# Designing a minibinder against DinB

A tryptophan sits on a loop of the damage-inducible protein DinB, from the Bacteroidota/Chlorobiota group, in a site that also includes several lysines and a cluster of histidines. Here a 93-residue minibinder is modelled against that site.

Target sequence: MTSFFKELFEYSHHFNQKLFDVFNSSSSDKVPEKSVKLFNHILNAHQIWNNRVDAQQQAFGVWEIHTISNLKNIDQTNYQQTLQILDKCNLTEIINYTNSKGQIFSNSIRDILFHIINHSTYHRAQIATEFKQHGLEPLVTDYIFYKR

Starting binder: AREVLEAIGEAAGIDLLSEDEAESLLQAYEEDDDGDDLELAEAMEKAGEVLSSSEEYKDPLNSAIKGYPPGSSQYFYAIYKILKKIIHHHFHQ

Predicted structure:
Amino acid sequence: MTSFFKELFEYSHHFNQKLFDVFNSSSSDKVPEKSVKLFNHILNAHQIWNNRVDAQQQAFGVWEIHTISNLKNIDQTNYQQTLQILDKCNLTEIINYTNSKGQIFSNSIRDILFHIINHSTYHRAQIATEFKQHGLEPLVTDYIFYKR
Amino acid sequence: AREVLEAIGEAAGIDLLSEDEAESLLQAYEEDDDGDDLELAEAMEKAGEVLSSSEEYKDPLNSAIKGYPPGSSQYFYAIYKILKKIIHHHFHQ
Repeated sequence: MTSFFKELFEYSHHFNQKLFDVFNSSSSDKVPEKSVKLFNHILNAHQIWNNRVDAQQQAFGVWEIHTISNLKNIDQTNYQQTLQILDKCNLTEIINYTNSKGQIFSNSIRDILFHIINHSTYHRAQIATEFKQHGLEPLVTDYIFYKR
Repeated sequence: AREVLEAIGEAAGIDLLSEDEAESLLQAYEEDDDGDDLELAEAMEKAGEVLSSSEEYKDPLNSAIKGYPPGSSQYFYAIYKILKKIIHHHFHQ
């Protein structure tokens, strides 16, 4: 279980770094605004979920926009914090957390970690769609192609 | 009230002068527990922009969002609560 999650987060980290390279190498005028919001959201959500499991930083806003130059380091920090969670936490442990509306939820660390991966895949698909709709070549991020 | 609902609806691509569509937006936002829907977040952002330009609503808006960073869930939820009151006052009194 832990080793499989390490593989999943290596995959996620790899493509977050490649997305950063795409956004950083292009002028802000060429990158679709919705894609910038979605990429920030992927990184914000990862940081928020890491903090719900093991609070290390002040949580980001769900749709907070960071300077492009900071996105690489945010992903790296998120990745390292997830590796620490994998090393020190029992993945069957239940986490209680409260959303911004005051509602209380409970989930296992295992389900939270999978949610981070699944959620980022969902939004990368939205980014790919935005690129295509703007006449840009989308980044291909299919997991099975990464494993080839 | 009518004017801001028309302006927000135009900006967000939703007919907020239709009671069914306005209530559908409110319901969708309440069901988005983690604030993960981009289109709902953009609708609240556009609502905030219109409200900030309104003489009637700019002061209530500024009071409601005070202390919440833009893009935070609390920021969008504050805008949502104002928009909900406007919609309900317009249709339901």

Every structure and every change in binding described here is computed, with nothing measured. Each mutant is built on the current lead, initially the starting binder, and compared with it. All replacements are in the binder.

1. Changing aspartate 33 to glutamate and glycine 71 to phenylalanine leaves predicted binding about the same. Binder position 33 trades a backbone hydrogen bond to target Asn99 for contact with Phe105. Phe71 keeps the backbone bonds to target Val62 and Trp63 and rests against Trp63 and Glu64. With no net gain, the lead stays.

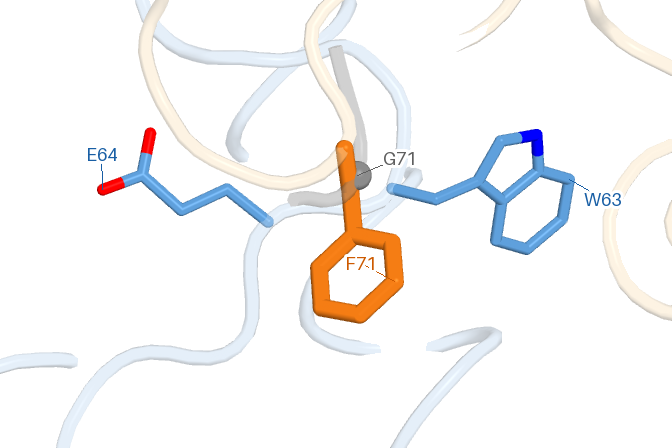
Glycine 71 to phenylalanine, with the old residue gray, the new one orange, and target Trp63 and Glu64 blue. Each close-up shows one of several predicted models, with close polar atoms joined by dashes; the text counts only contacts that most of the models share.

2. With aspartate 36 to histidine and serine 73 to glutamine, the mutant is predicted to bind more weakly. No reliable bound structure emerges. In the lead, Asp36 hydrogen-bonds to target His41, His119 and His123 while Ser73 only grazes DinB, so losing the aspartate is the likelier cause.

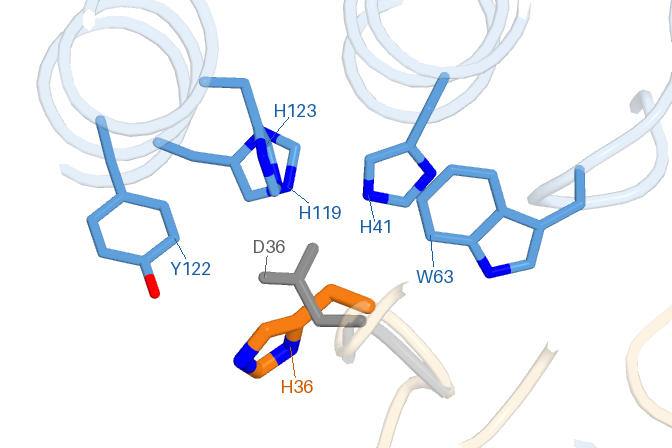
Aspartate 36 to histidine, with target His41, His119 and His123.

3. Weaker binding is also predicted for aspartate 36 to serine plus glutamate 42 to aspartate. The binder's placement is uncertain, but both side chains shorten: Ser36 may fall short of the target histidines, and Asp42 may strain the salt bridge to target Lys37.

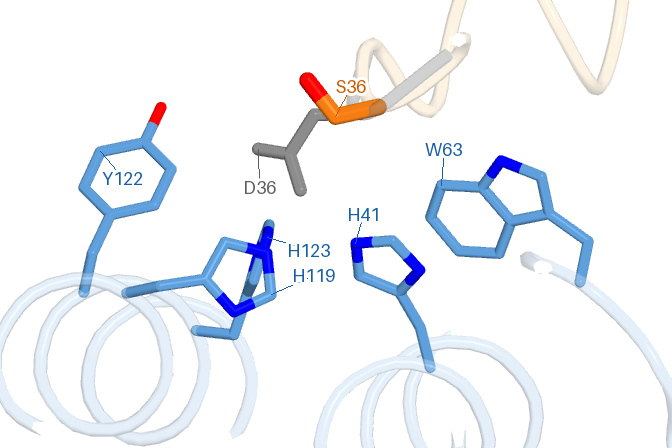
Aspartate 36 to serine, beside target His41, His119 and His123.

4. Leucine 38 to methionine with glutamate 45 to glycine is predicted to bind about as well as the current lead, which is kept. Met38, also hydrophobic, preserves the contacts with target Lys34, Lys37, Leu38 and Trp63. The salt bridge from binder Glu45 to Lys37 disappears, suggesting it is dispensable.

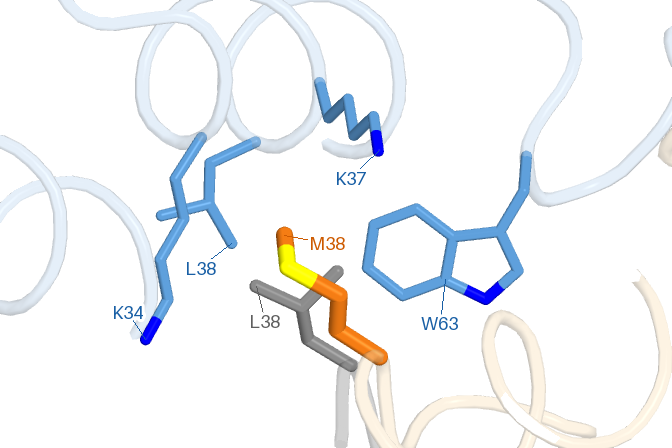
Leucine 38 to methionine, among target Lys34, Lys37, Leu38 and Trp63.

5. The mutant combining aspartate 34 to tyrosine and glutamate 42 to arginine is predicted to bind far more weakly. It cannot be placed with confidence. Arg42 would face target Lys37 with repulsion where there was attraction, and a bulky tyrosine may not fit where Asp34 only skims the target.

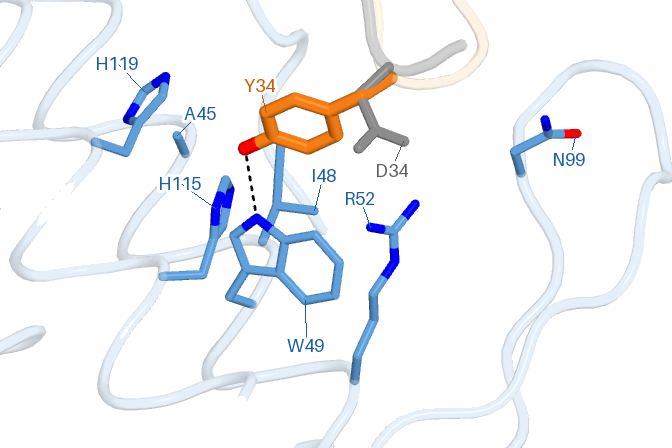
Aspartate 34 to tyrosine, near target Trp49, Arg52 and Asn99.

6. With serine 73 to glutamate and glutamine 74 to glutamate, the design is predicted to bind more tightly. The longer Glu73 reaches target Val62 and Ser100, hydrogen-bonding to the latter, while Glu74 stays against Ser100. That reach plausibly outweighs the lost backbone bond between binder Glu30 and target Lys101. This mutant becomes the current lead.

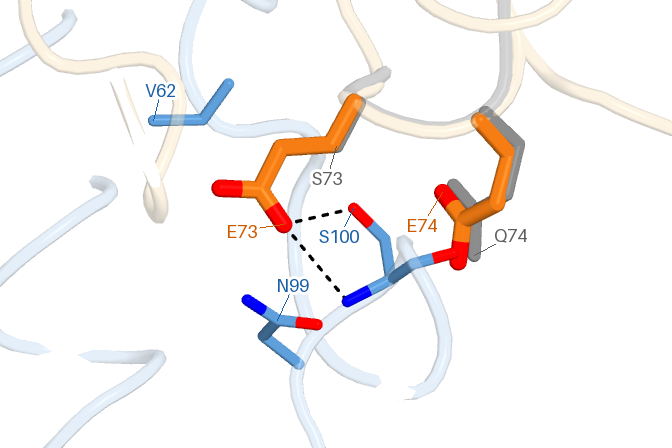
Serine 73 and glutamine 74, each to glutamate, with target Val62, Asn99 and Ser100.

7. Aspartate 33 to glutamate and leucine 38 to proline give far weaker predicted binding, with no trustworthy arrangement of the complex. Proline lacks leucine's reach toward target Lys37 and can distort a helix, either of which could contribute.

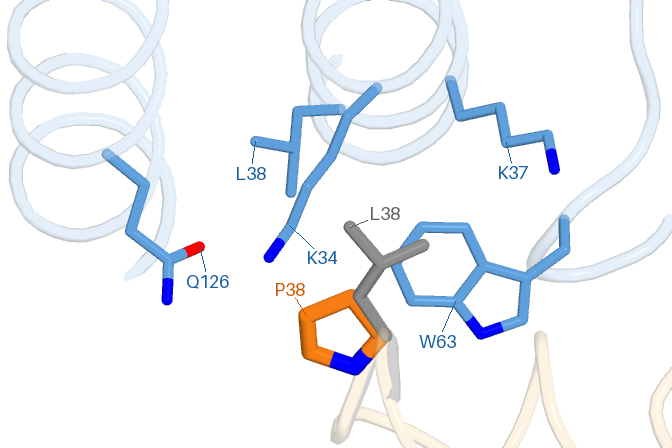
Leucine 38 to proline, with target Lys34, Lys37, Leu38 and Trp63.

8. Carrying aspartate 34 to alanine and tyrosine 77 to valine, the binder is predicted to bind more weakly. Position 34 remains peripheral, but the small valine gives up the ring's contact with target Lys101, a likely cost. Binder Asp33 also loses its backbone bond to target Asn99.

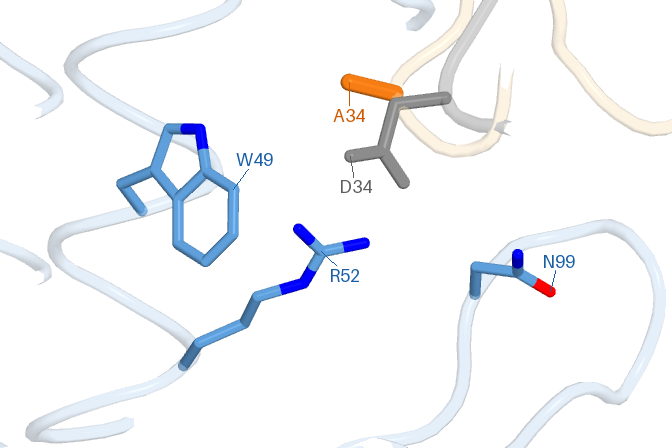
Aspartate 34 to alanine, near target Trp49, Arg52 and Asn99.

9. Alanine 41 to threonine plus phenylalanine 76 to histidine is predicted to bind more weakly. Thr41 adds a hydrogen bond to target Trp63, but the more polar His76 no longer lies against that ring. Binder Gly71's backbone bond to target Val62 and Glu45's salt bridge also go, and the new bond apparently cannot compensate.

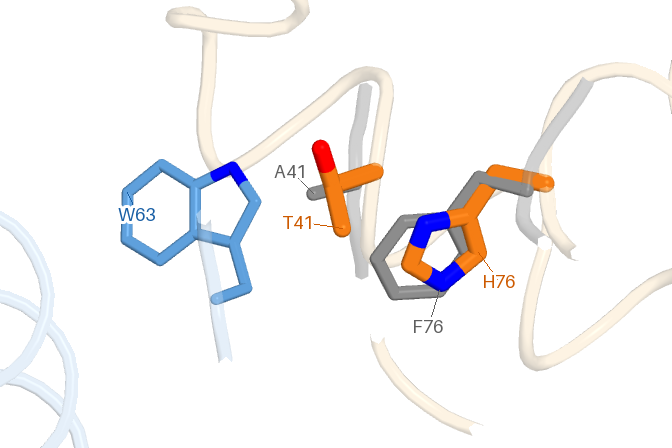
Alanine 41 to threonine and phenylalanine 76 to histidine, around target Trp63.

10. Pairing glutamate 42 to tryptophan with glycine 71 to phenylalanine weakens predicted binding. Trp42 touches target Lys37 without a salt bridge, and Phe71 loses the backbone bonds to target Val62 and Trp63. Since Phe71 keeps those bonds in mutant 1, suspicion falls on Trp42 or the combination.

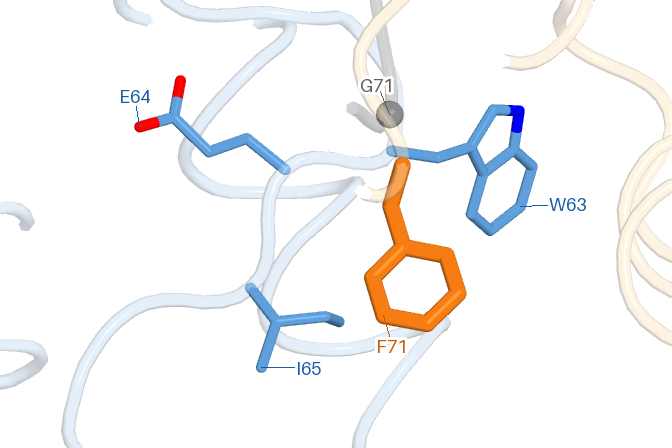
Glycine 71 to phenylalanine, beside target Trp63, Glu64 and Ile65.

11. With leucine 38 to proline and glycine 71 to leucine, the mutant is predicted to bind more weakly. Leu71 retains the backbone bonds and adds contact with target Trp63 and Glu64. Pro38, however, loses target Lys37, and binder Asp33 lets go of target Asn99 and Phe105. Proline again seems the likelier liability.

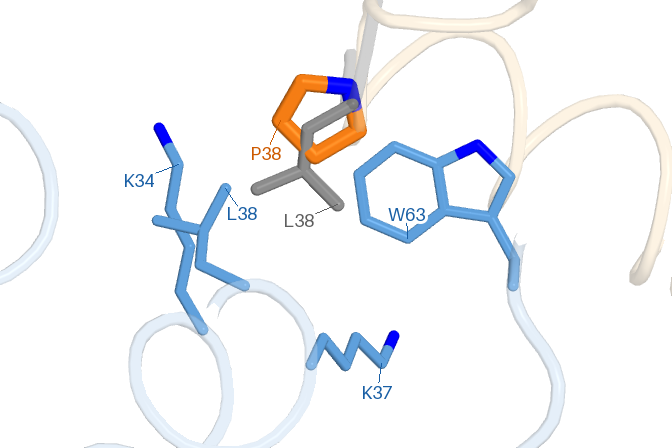
Leucine 38 to proline, among target Lys34, Lys37, Leu38 and Trp63.

12. Aspartate 36 to glutamine with glutamate 73 to tyrosine is predicted to bind far more weakly. There is no dependable structure to inspect, but both replacements remove carboxylates that hydrogen-bond in the lead, to the target histidines and Ser100 respectively.

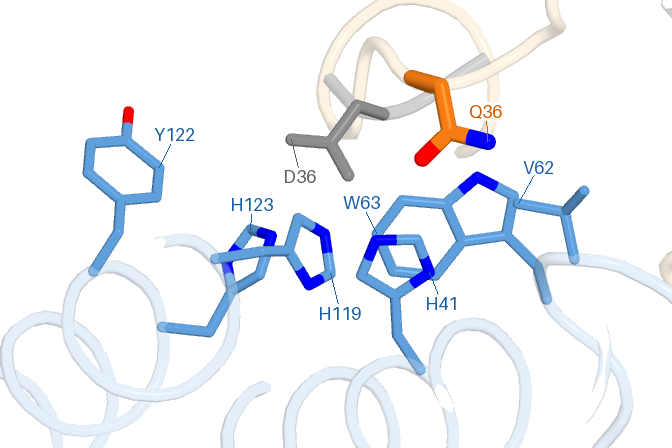
Aspartate 36 to glutamine, with target His41, His119 and His123.

13. For glutamate 42 to isoleucine and glutamate 73 to lysine, the prediction is weaker binding. Ile42 lies against target Lys34 and Lys37 but cannot pair with their charges. Lys73 loses the hydrogen bond to target Ser100 and brings positive charge near Arg52. Acids appear better suited to both spots.

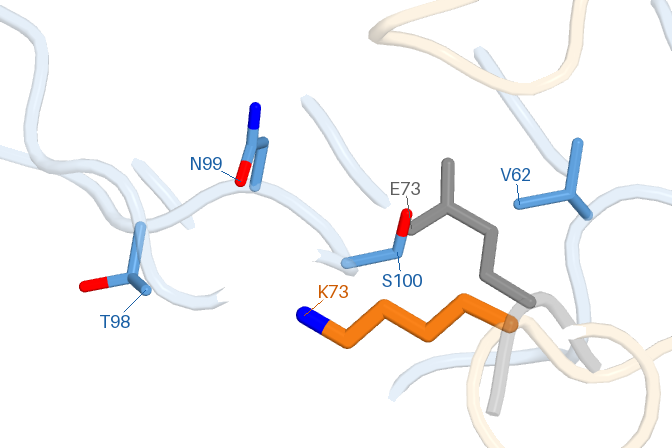
Glutamate 73 to lysine, near target Val62, Asn99 and Ser100.

14. The mutant with glutamate 30 to methionine and leucine 38 to glutamate is predicted to bind more weakly. Met30 gains contact with target Lys101, but Glu38 withdraws from target Lys34, Lys37 and Leu38, keeping only Trp63. Despite the nearby lysines, this spot seems to prefer a hydrophobic side chain.

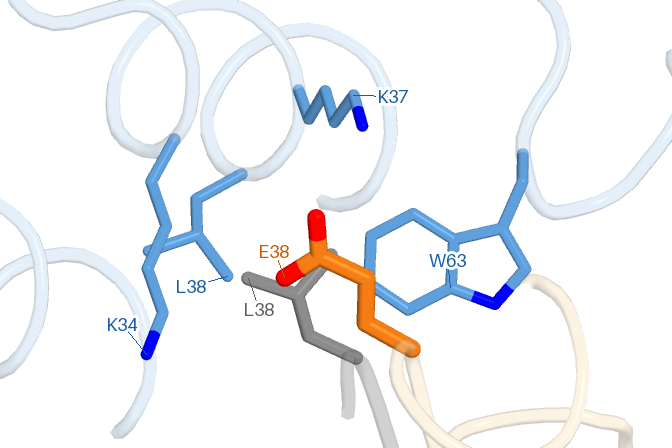
Leucine 38 to glutamate, with target Lys34, Lys37, Leu38 and Trp63.

15. With glycine 35 to leucine and glycine 71 to lysine, the design is predicted to bind far more tightly. Both positions keep their backbone hydrogen bonds and now press against target Trp63. Binder Pro69, Pro70 and Phe76 also gain contact with target Phe60, Glu64 and Val62 respectively, though Glu45's salt bridge goes. Fuller enclosure of the tryptophan loop probably explains the gain, and both replacements enter the current lead.

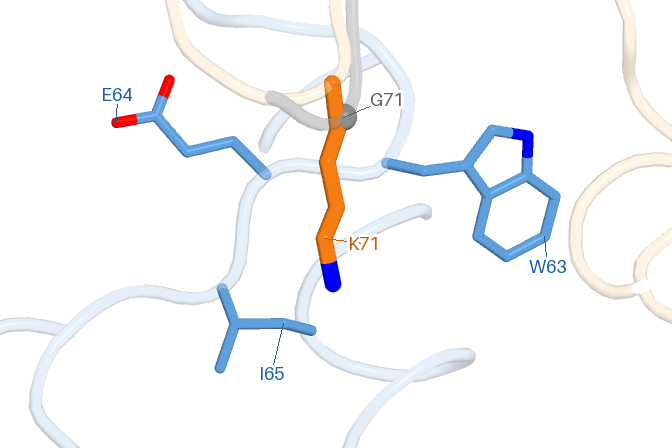
Glycine 71 to lysine, beside target Trp63, Glu64 and Ile65.

16. Aspartate 32 to tyrosine plus tyrosine 77 to phenylalanine is predicted to bind far more weakly. Phe77 still rests on target Lys101, but Tyr32 loses the backbone bond to it, and binder Pro69 and Pro70 leave the tryptophan loop. New polar contacts elsewhere apparently do not make up the loss.

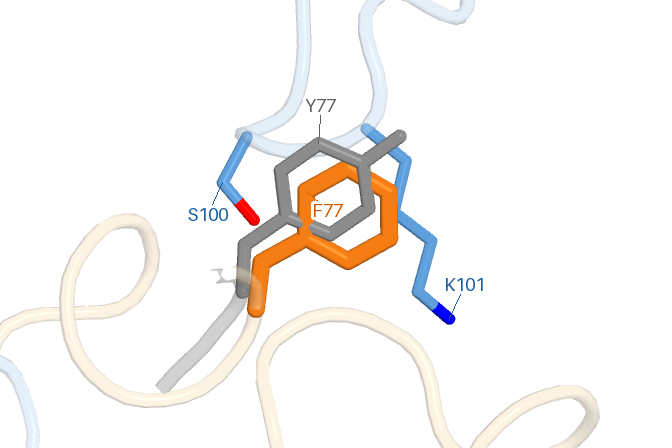
Tyrosine 77 to phenylalanine, with target Ser100 and Lys101.

17. Changing aspartate 33 to glutamate and leucine 35 to arginine makes predicted binding far weaker. Binder Glu33 loses target Phe105. Arg35 keeps its backbone bond but no longer nestles against target Trp63, and its charge approaches Lys101. Repulsion may explain why binder Tyr29 and Asp32 release that lysine.

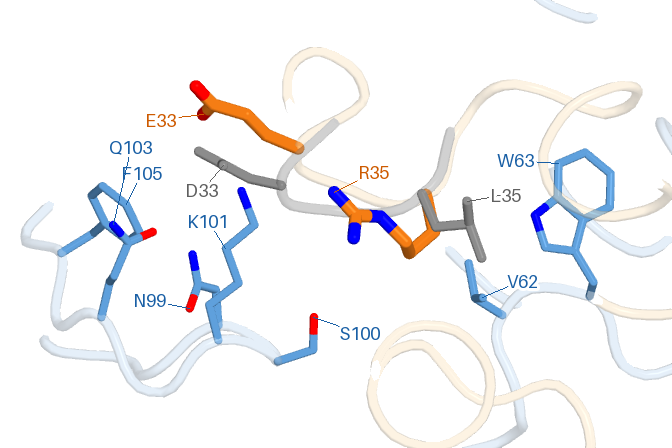
Leucine 35 to arginine and aspartate 33 to glutamate, with target Trp63, Lys101 and Phe105.

18. With aspartate 33 to serine and aspartate 36 to glutamine, the mutant is predicted to bind far more weakly. Gln36 bonds to target His41 and His119 but misses His123, Ser33 only brushes target Phe105, and binder Asp32 loses its bond to Lys101. A longer, neutral amide seems a poor substitute for aspartate among the histidines.

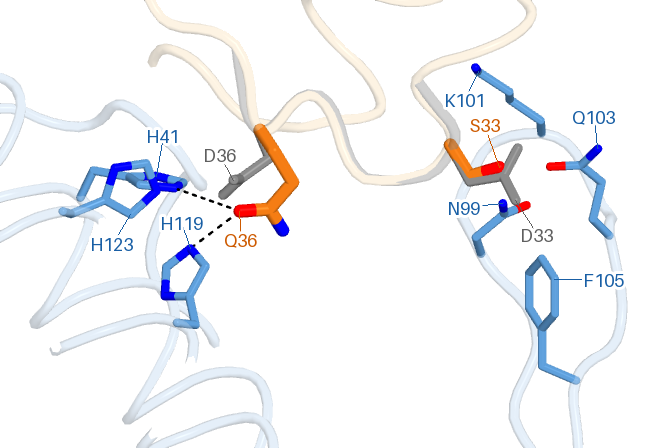
Aspartate 36 to glutamine and aspartate 33 to serine, with target His41, Phe105, His119 and His123.

The best design is mutant 15, which carries Leu35 and Lys71 along with Glu73 and Glu74 from mutant 6. It is predicted to bind far more tightly than the starting binder, through a confidently modelled interface.

Final binder: AREVLEAIGEAAGIDLLSEDEAESLLQAYEEDDDLDDLELAEAMEKAGEVLSSSEEYKDPLNSAIKGYPPKSEEYFYAIYKILKKIIHHHFHQ

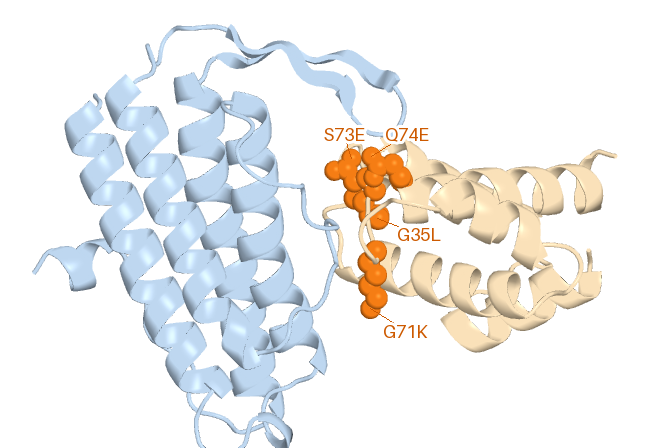
The final complex, with the target pale blue, the binder pale orange, and side chains that differ from the start as orange spheres.

The predictions favor a binder that surrounds target Trp63: Leu35 and Lys71 supply side-chain contact while preserving backbone hydrogen bonds, supported by Ala41, Phe76 and a hydrophobic leucine or methionine at 38. They also favor well-placed acids, with Asp36 at the target histidines, Glu42 at Lys37, and Glu73 at Ser100 and at Arg52, its salt-bridge partner in the final design. Binder Tyr29, Asp32 and an aromatic ring at 77 hold target Lys101.

Because the replacements come in pairs, these individual preferences are inferences. With that caution, the predictions argue against replacing binder Asp36 or Glu42, putting proline or glutamate at 38, placing positive charge at 35 or 73, and loosening the hold on target Lys101.